# Side-chain replacements in a minibinder against a spore coat protein U domain

The target comes from a Rhodomicrobium protein containing a spore coat protein U domain: MFVLSRHVCVQLAFFLAGARSAYAEEGARQAIVLQGRAQPVCHFEAARAVRSTNMAVGGGSASQNILSVTQLIDSNARAVATSIAVTLKGMCNHPHVMTVSSGNGGLDPQTRTEAGSGFVQRFNYGASVAWGPSVVTLQTGGIQGQSTPEAVAPGAVSGDLRIDIEVDDPGDSPVVAGTYTDNLVITFRPLL

The starting binder has 64 residues: MRRYSGVPRKQRKLAERVVAEVEKDLPEEVRGKDLPWAMSKQGDDTVFRFYYPDGSVFARVTVP

Computed backbone of the complex, before any changes:
């Protein structure tokens, strides 16, 4: 029984890849492997206003938040200064890419009304989104589906998603009456 | 008249410089019109896109 017990003595010289099992190790041994997978998740709470002028958070959920303008125009049909900053607490437990897109390319009327050349029927706005190491900004100008370049988060991020929106002043032109909307979509895509 | 709304202070100053440079030599198609643009901070780089009215990009600027 001349095991490689000690260099002193055993010299299994290991002779072979399988030599480890030359003879029994003392006693029996059983290994039980425990395995599990953490799935990739991004989750956000509803938006909370941090600062606002002429805007409010009207309602919200984990996936949709409504930001309402209190008074879009004054008694002379001129645009009123309008801005908001909101935060959403959130977490992504994996590397991801963030993009921001505008559906209408600005606040667009739900119903188009024929108007003289002196009237405005769109409000442009700037939106800035800050998330972990990333900042994206989008300035509208009438392009449907306008999207930011991708912002890469190379790891997990937890904290506040901050969104700052400022509606542009269209100047001295009067605004056509109507309901003006846009859909600002923030997309988080896994990096795999 | 357009502003760089929603941009953090440091990013706002950068955007002002980049937009001003692009505005010095605008394509004919965009002069006197709304100027849609976007930017993203990509690590240490900041990437800008500027658009024609049809949505195609006429300028891309990367600032290290």
């Amino acid at each position: 029984m001349f095991v490689l017990s000690r260099h002193v003595c055993v010299q299994l010289a290991f002779f072979l890849a399988g030599a480890r099992s030359a003879y029994a190790e003392e006693g029996a041994r059983q290994a039980i492997v425990l395995q599990g997978r953490a799935q990739p998740v991004c989750h956000f709470e509803a938006a909370r206003a941090v600062r606002s002028t002429n805007m409010a958070v009207g309602g919200g959920s984990a996936s949709q938040n409504i930001l309402s303008v209190t008074q879009l125009i004054d008694s002379n049909a001129r645009a009123v200064a309008t801005s908001i900053a909101v935060t959403l607490k959130g977490m992504c437990n994996h590397p991801h890419v963030m993009t921001v897109s505008s559906g209408n390319g600005g606040l667009d009327p739900q119903t188009r009304t024929e108007a003289g050349s002196g009237f405005v029927q769109r409000f442009n706005y700037g939106a800035s989104v800050a998330w972990g190491p990333s900042v994206v900004t989008l300035q509208t100008g009438g392009i449907q589906g306008q999207s930011t370049p991708e912002a890469v988060a190379p790891g997990a991020v937890s904290g506040d998603l901050r969104i700052d929106i400022e509606v542009d002043d269209p100047g001295d032109s009067p605004v056509v009456a109507g309901t003006y909307t846009d859909n600002l979509v923030i997309t988080f895509r896994p990096l795999l | 008249m357009r502003r760089y709304s929603g941009v953090p202070r440091k990013q706002r100053k950068l955007a002002e410089r980049v937009v001003a440079e692009v505005e010095k030599d605008l394509p004919e198609e965009v002069r006197g019109k709304d100027l849609p643009w976007a930017m993203s901070k990509q690590g240490d780089d900041t990437v800008f896109r500027f658009y024609y009215p049809d949505g195609s990009v006429f300028a891309r600027v990367t600032v290290p």

The site is a stretch of target strands and adjoining loops. The binder's first strand pairs with it, W37, M39 and K41 forming backbone hydrogen bonds to target Q139, T137 and V135. An early binder loop reaches target S128 and E166, while the second strand meets target I143 and Q146 to P149.

All structures and outcomes here are computed predictions that no measurement has verified. Each trial is compared with the best design so far, called the parent sequence.

## D34N/R49F

Binder loop residue D34 forms a salt bridge with target R122 and a hydrogen bond with N124. R49, on the second strand, rests on target P149. Could D34N/R49F cost the binder some predicted grip?

Result: Yes, the modelled grip loosens, and the parent sequence stays. N34 loses both polar links, while F49 covers target T148 and P149. Neither replacement can be blamed individually.

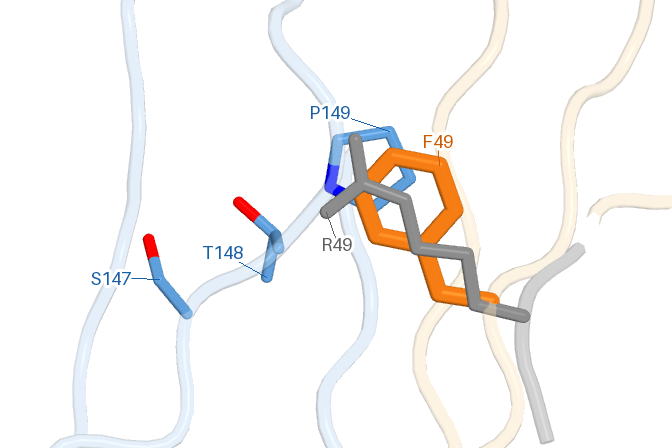
R49F beside target S147, T148 and P149, with the old side chain gray, the new one orange and target residues blue. In every panel, a dashed line is a polar contact in that particular model; the description keeps to bonds found in a majority of the models.

## P8A/W37F/S40F

The binder's loop residue P8 touches target V135. On its first strand, W37 lies against target T137 and Q139, and S40 meets target P149 and E150. In which direction does P8A/W37F/S40F push predicted binding?

Result: Sharply downward. No reliable bound arrangement emerges. A smaller ring at 37 or crowding at 40 could be responsible.

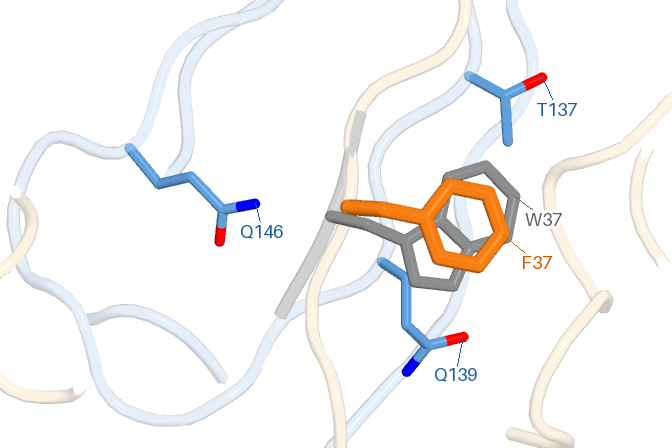
W37F with target T137, Q139 and Q146.

## G6A/D34Q

Binder loop residue G6 hydrogen-bonds through its backbone to target S128, and D34 pairs with target R122. True or false: G6A/D34Q would cost some predicted binding.

Result: False; computed binding improves, and this becomes the parent sequence. A6 keeps the bond and adds packing against target G126 and A127. Q34 rests on target N124 and Q139, without the salt bridge. Alanine may fill space and steady the loop, though its share of the gain is unknown.

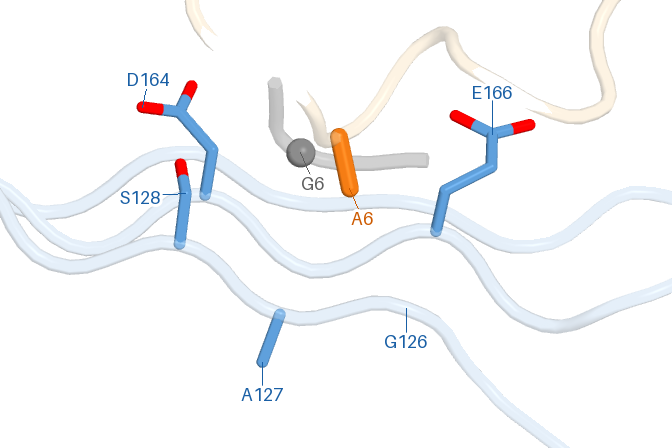
G6A among target G126, A127, S128, D164 and E166.

## V7I/L35V/V47T

In the binder's loops, V7 grazes target T137 and L35 brushes target Q139 and T140. Second-strand V47 sits against target P149. Would you expect V7I/L35V/V47T to loosen the hold?

Result: Yes, the predicted hold loosens, so none is kept. I7 meets target T137 more fully, but V35 stays peripheral and T47 only skims target P149. Polar threonine may suit that nonpolar ring less well.

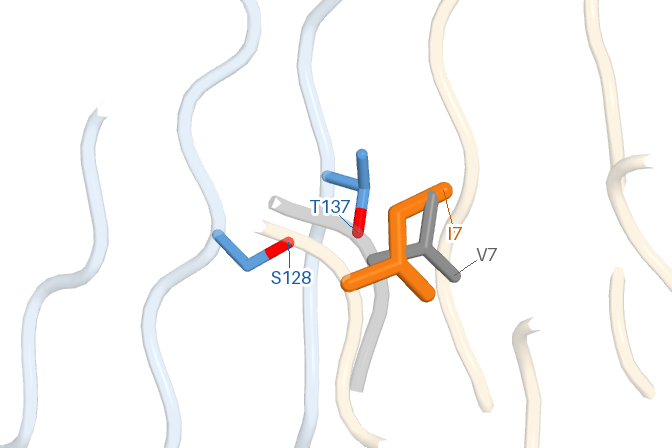
V7I near target S128 and T137.

## P36L

Binder P36, just before the first strand, nestles against target G141 and I143. Could P36L weaken the modelled grip?

Result: Yes, the predicted grip loosens greatly. The binder shifts, L36 lands on target V135, and A6 loses its bond to target S128. Leucine is probably too bulky for the original spot.

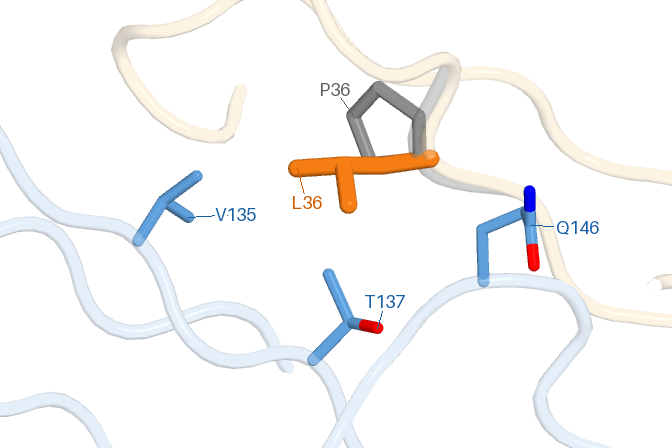
P36L with target V135, T137 and Q146.

## Y51H

Y51, on the binder's second strand, contacts target I143 and Q146 and hydrogen-bonds to the backbone of target S147. Which way does Y51H push predicted binding?

Result: Downward. H51 retains only target I143, and binder R49 takes over the bond to target S147. The shorter histidine apparently cannot match tyrosine's reach.

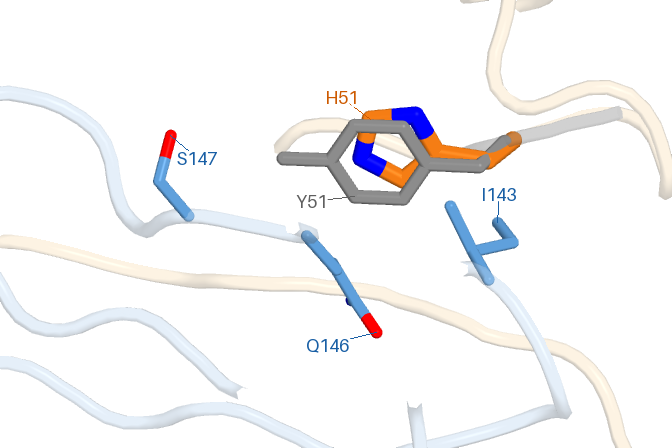
Y51H beside target I143, Q146 and S147.

## A38E/S40A

On the binder's first strand, A38 faces target T148, while S40 touches target V136 and P149 and bonds to the E150 backbone. True or false: A38E/S40A would reduce computed binding.

Result: True, much predicted binding is lost, and the binder has no dependable placement. Glutamate may force bulk and charge into a space suited to a methyl group, although losing serine's hydroxyl could also matter.

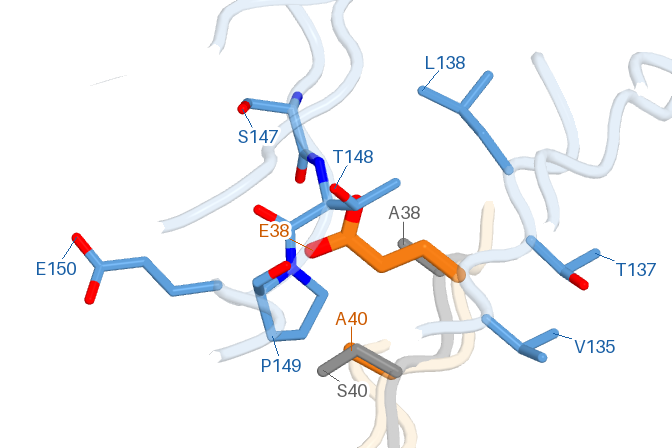
A38E/S40A with target residues including T137, T148, P149 and E150.

## S40V

Binder S40 bonds to the backbone of target E150, but its other target neighbours, V136 and P149, are nonpolar. Would you expect S40V to loosen the hold?

Result: No, the predicted hold tightens, and V40 joins the parent sequence. It gives up the hydrogen bond and fits against target V136, P149 and A151. Binder Q42 now touches target A151 and moves its hydrogen bond from the target's E150 backbone to that of V152. Valine favors strands and probably suits this small hydrophobic patch better.

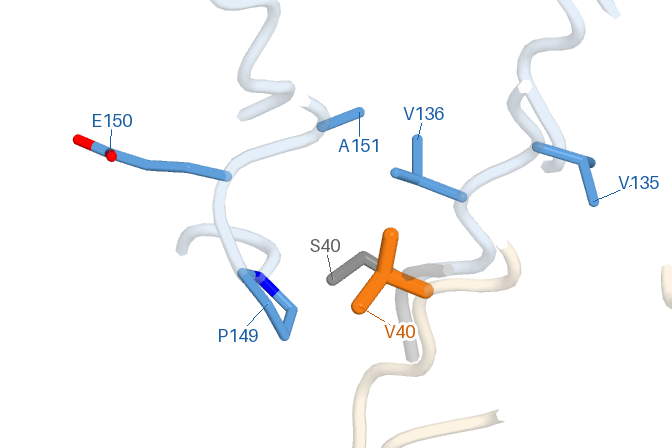
S40V among target V135, V136, P149, E150 and A151.

## A38L/R49L/Y51D

Binder A38 and R49 lie against target T148 and P149 respectively, and Y51 spans target I143, Q146 and S147. Could A38L/R49L/Y51D cost some predicted grip?

Result: Yes, the modelled grip weakens severely, leaving no trustworthy complex. Crowding at 38 and removal of the ring at 51 are both plausible causes.

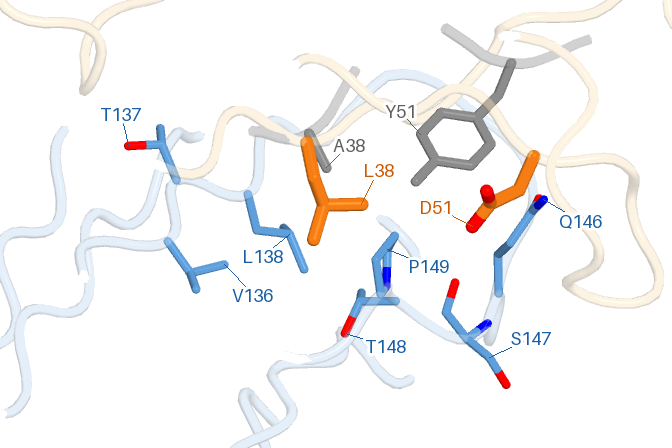
A38L/Y51D with target residues including Q146, S147, T148 and P149.

## M39L/V40R

Binder M39 pairs with and leans on target T137, while V40 covers target V136, P149 and A151. In which direction does M39L/V40R move computed binding?

Result: Far downward, with no clear docking position. Long, charged arginine seems a poor match for the hydrophobic patch, but L39 may contribute too.

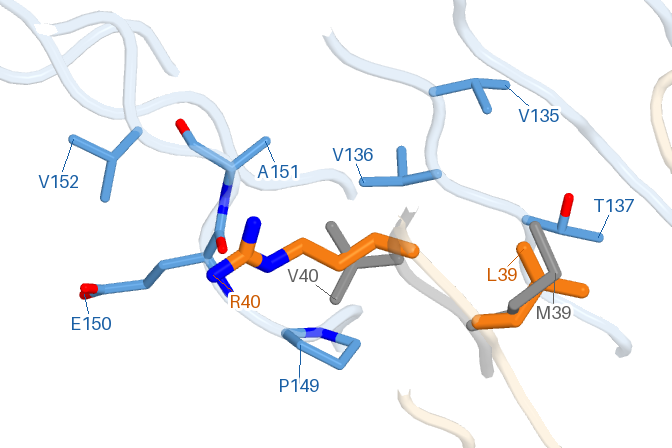
M39L/V40R with target residues including V136, T137, P149 and A151.

## W37L

Binder W37 lies across target T137 and Q139, its backbone bonding to Q139 and Q146. True or false: W37L would cost some predicted binding.

Result: True, the computed loss is large, and the binder's placement becomes uncertain. The broad indole ring may support the strand pairing in a way leucine cannot.

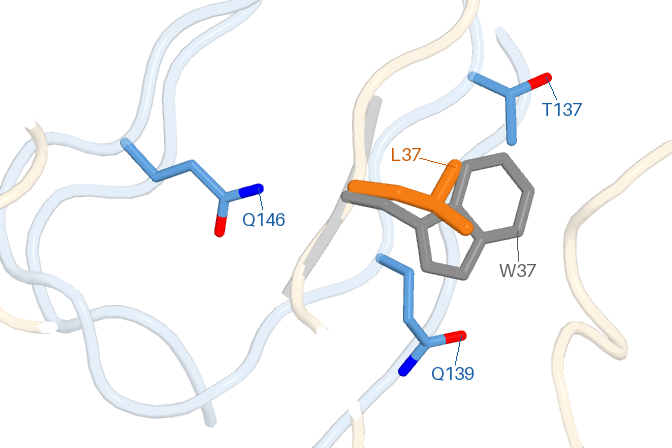
W37L beside target T137, Q139 and Q146.

## P36A/R49Y/T62E

Binder P36 touches target G141 and I143, and R49 meets target P149. T62, on the third strand, makes no lasting contact. Would you expect P36A/R49Y/T62E to loosen the hold?

Result: No, the predicted hold tightens, and all three enter the parent sequence. A36 and Y49 keep their predecessors' partners, E62 stays off the interface, and some packing elsewhere disappears. Aromatic rings often stack well on proline, but the contacts do not explain this gain.

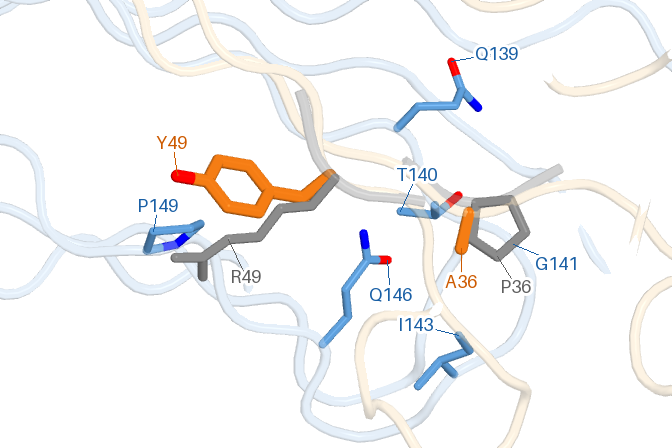
P36A/R49Y with target residues including G141, I143 and P149.

## P8R/V40F

Binder P8 rests on target V135, and V40 sits among target V136, P149 and A151. Could P8R/V40F weaken the predicted grip?

Result: Yes, by a wide margin. The modelled binder moves, R8 forming a salt bridge with target E166 while F40 finds no steady partner and A6 loses its bond to target S128. Phenylalanine may be too large for valine's place, or arginine may pull the loop away.

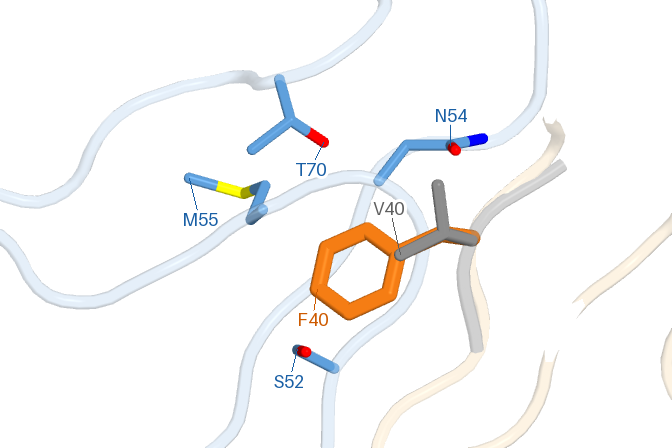
V40F with target S52, N54, M55 and T70.

## P8L/V40A

Binder P8 and V40 meet neighbouring target residues, V135 and V136 respectively. Which way does P8L/V40A push predicted binding?

Result: Downward. A40 reaches only target P149, and L8 makes glancing contacts. The binder shifts, bringing its Y4 against target A130 but breaking the bond from A6 to target S128. Alanine may underfill the patch, and the loop may miss proline's rigidity.

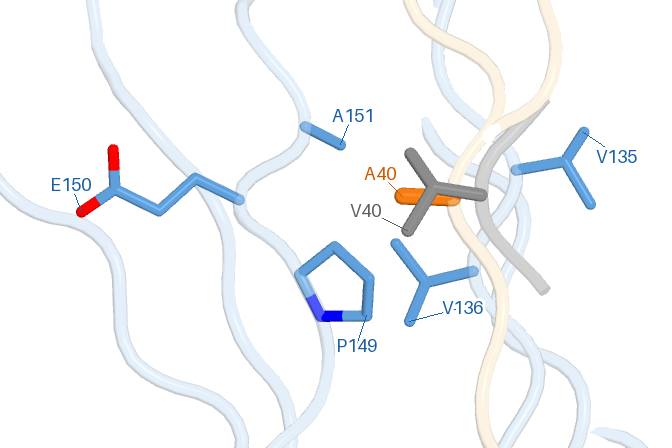
V40A among target V135, V136, P149, E150 and A151.

## W37L alongside A36, Y49 and E62

In the current parent sequence, W37 still covers target T137 and Q139. True or false: W37L would cost predicted binding in this setting.

Result: True, computed binding falls steeply. L37 keeps only the backbone bond to target Q139, and the displaced binder loses loop contacts with target S128 and V135. This again suggests that tryptophan helps position the whole binder.

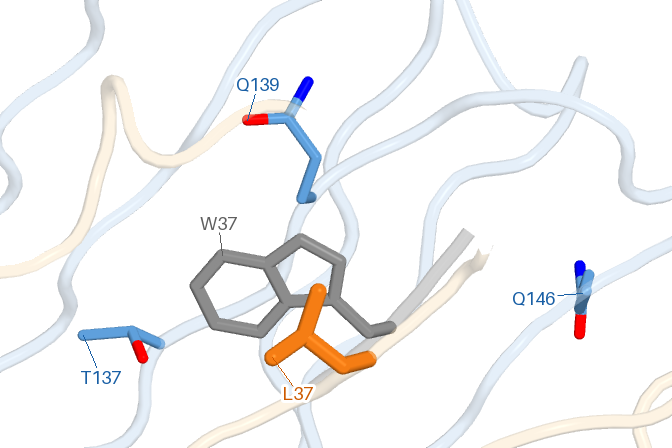
W37L with target T137, Q139 and Q146.

## The resulting design

The best design carries G6A/D34Q/P36A/S40V/R49Y/T62E. Its interface is modelled with confidence, and it is predicted to bind far better than the start.

Its sequence is: MRRYSAVPRKQRKLAERVVAEVEKDLPEEVRGKQLAWAMVKQGDDTVFYFYYPDGSVFARVEVP

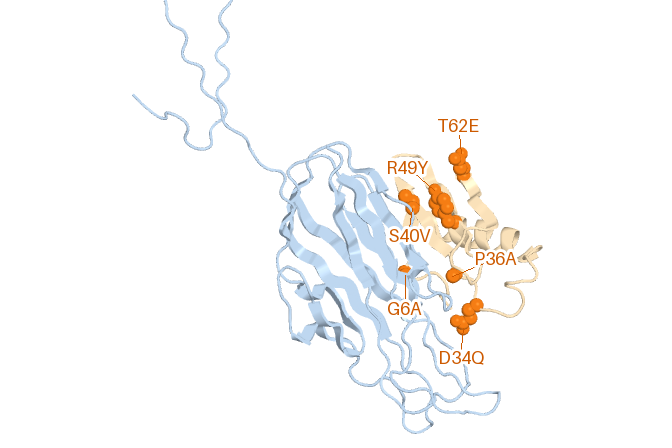
The whole final complex, with the target pale blue, the binder pale orange and side chains that differ from the start as orange spheres.

## What does this target want from a binder?

The predictions favor a binder strand, residues 37 to 41, paired with target V135 to Q139. Single replacements give the clearest preferences: tryptophan at 37 over target T137 and Q139, valine at 40 against target V136, P149 and A151, and tyrosine at 51 reaching target Q146 and S147. Binder position 36 appears to need something compact, such as alanine or proline.

Combined replacements give weaker support for alanine at binder positions 6 and 38, proline at 8 and tyrosine at 49. The salt bridge to target R122 appears dispensable.

The predictions disfavor leucine at binder positions 36 and 37 and histidine at 51. Less certainly, they argue against large or charged side chains at 38 and 40, where the binder's strand lies close to the target.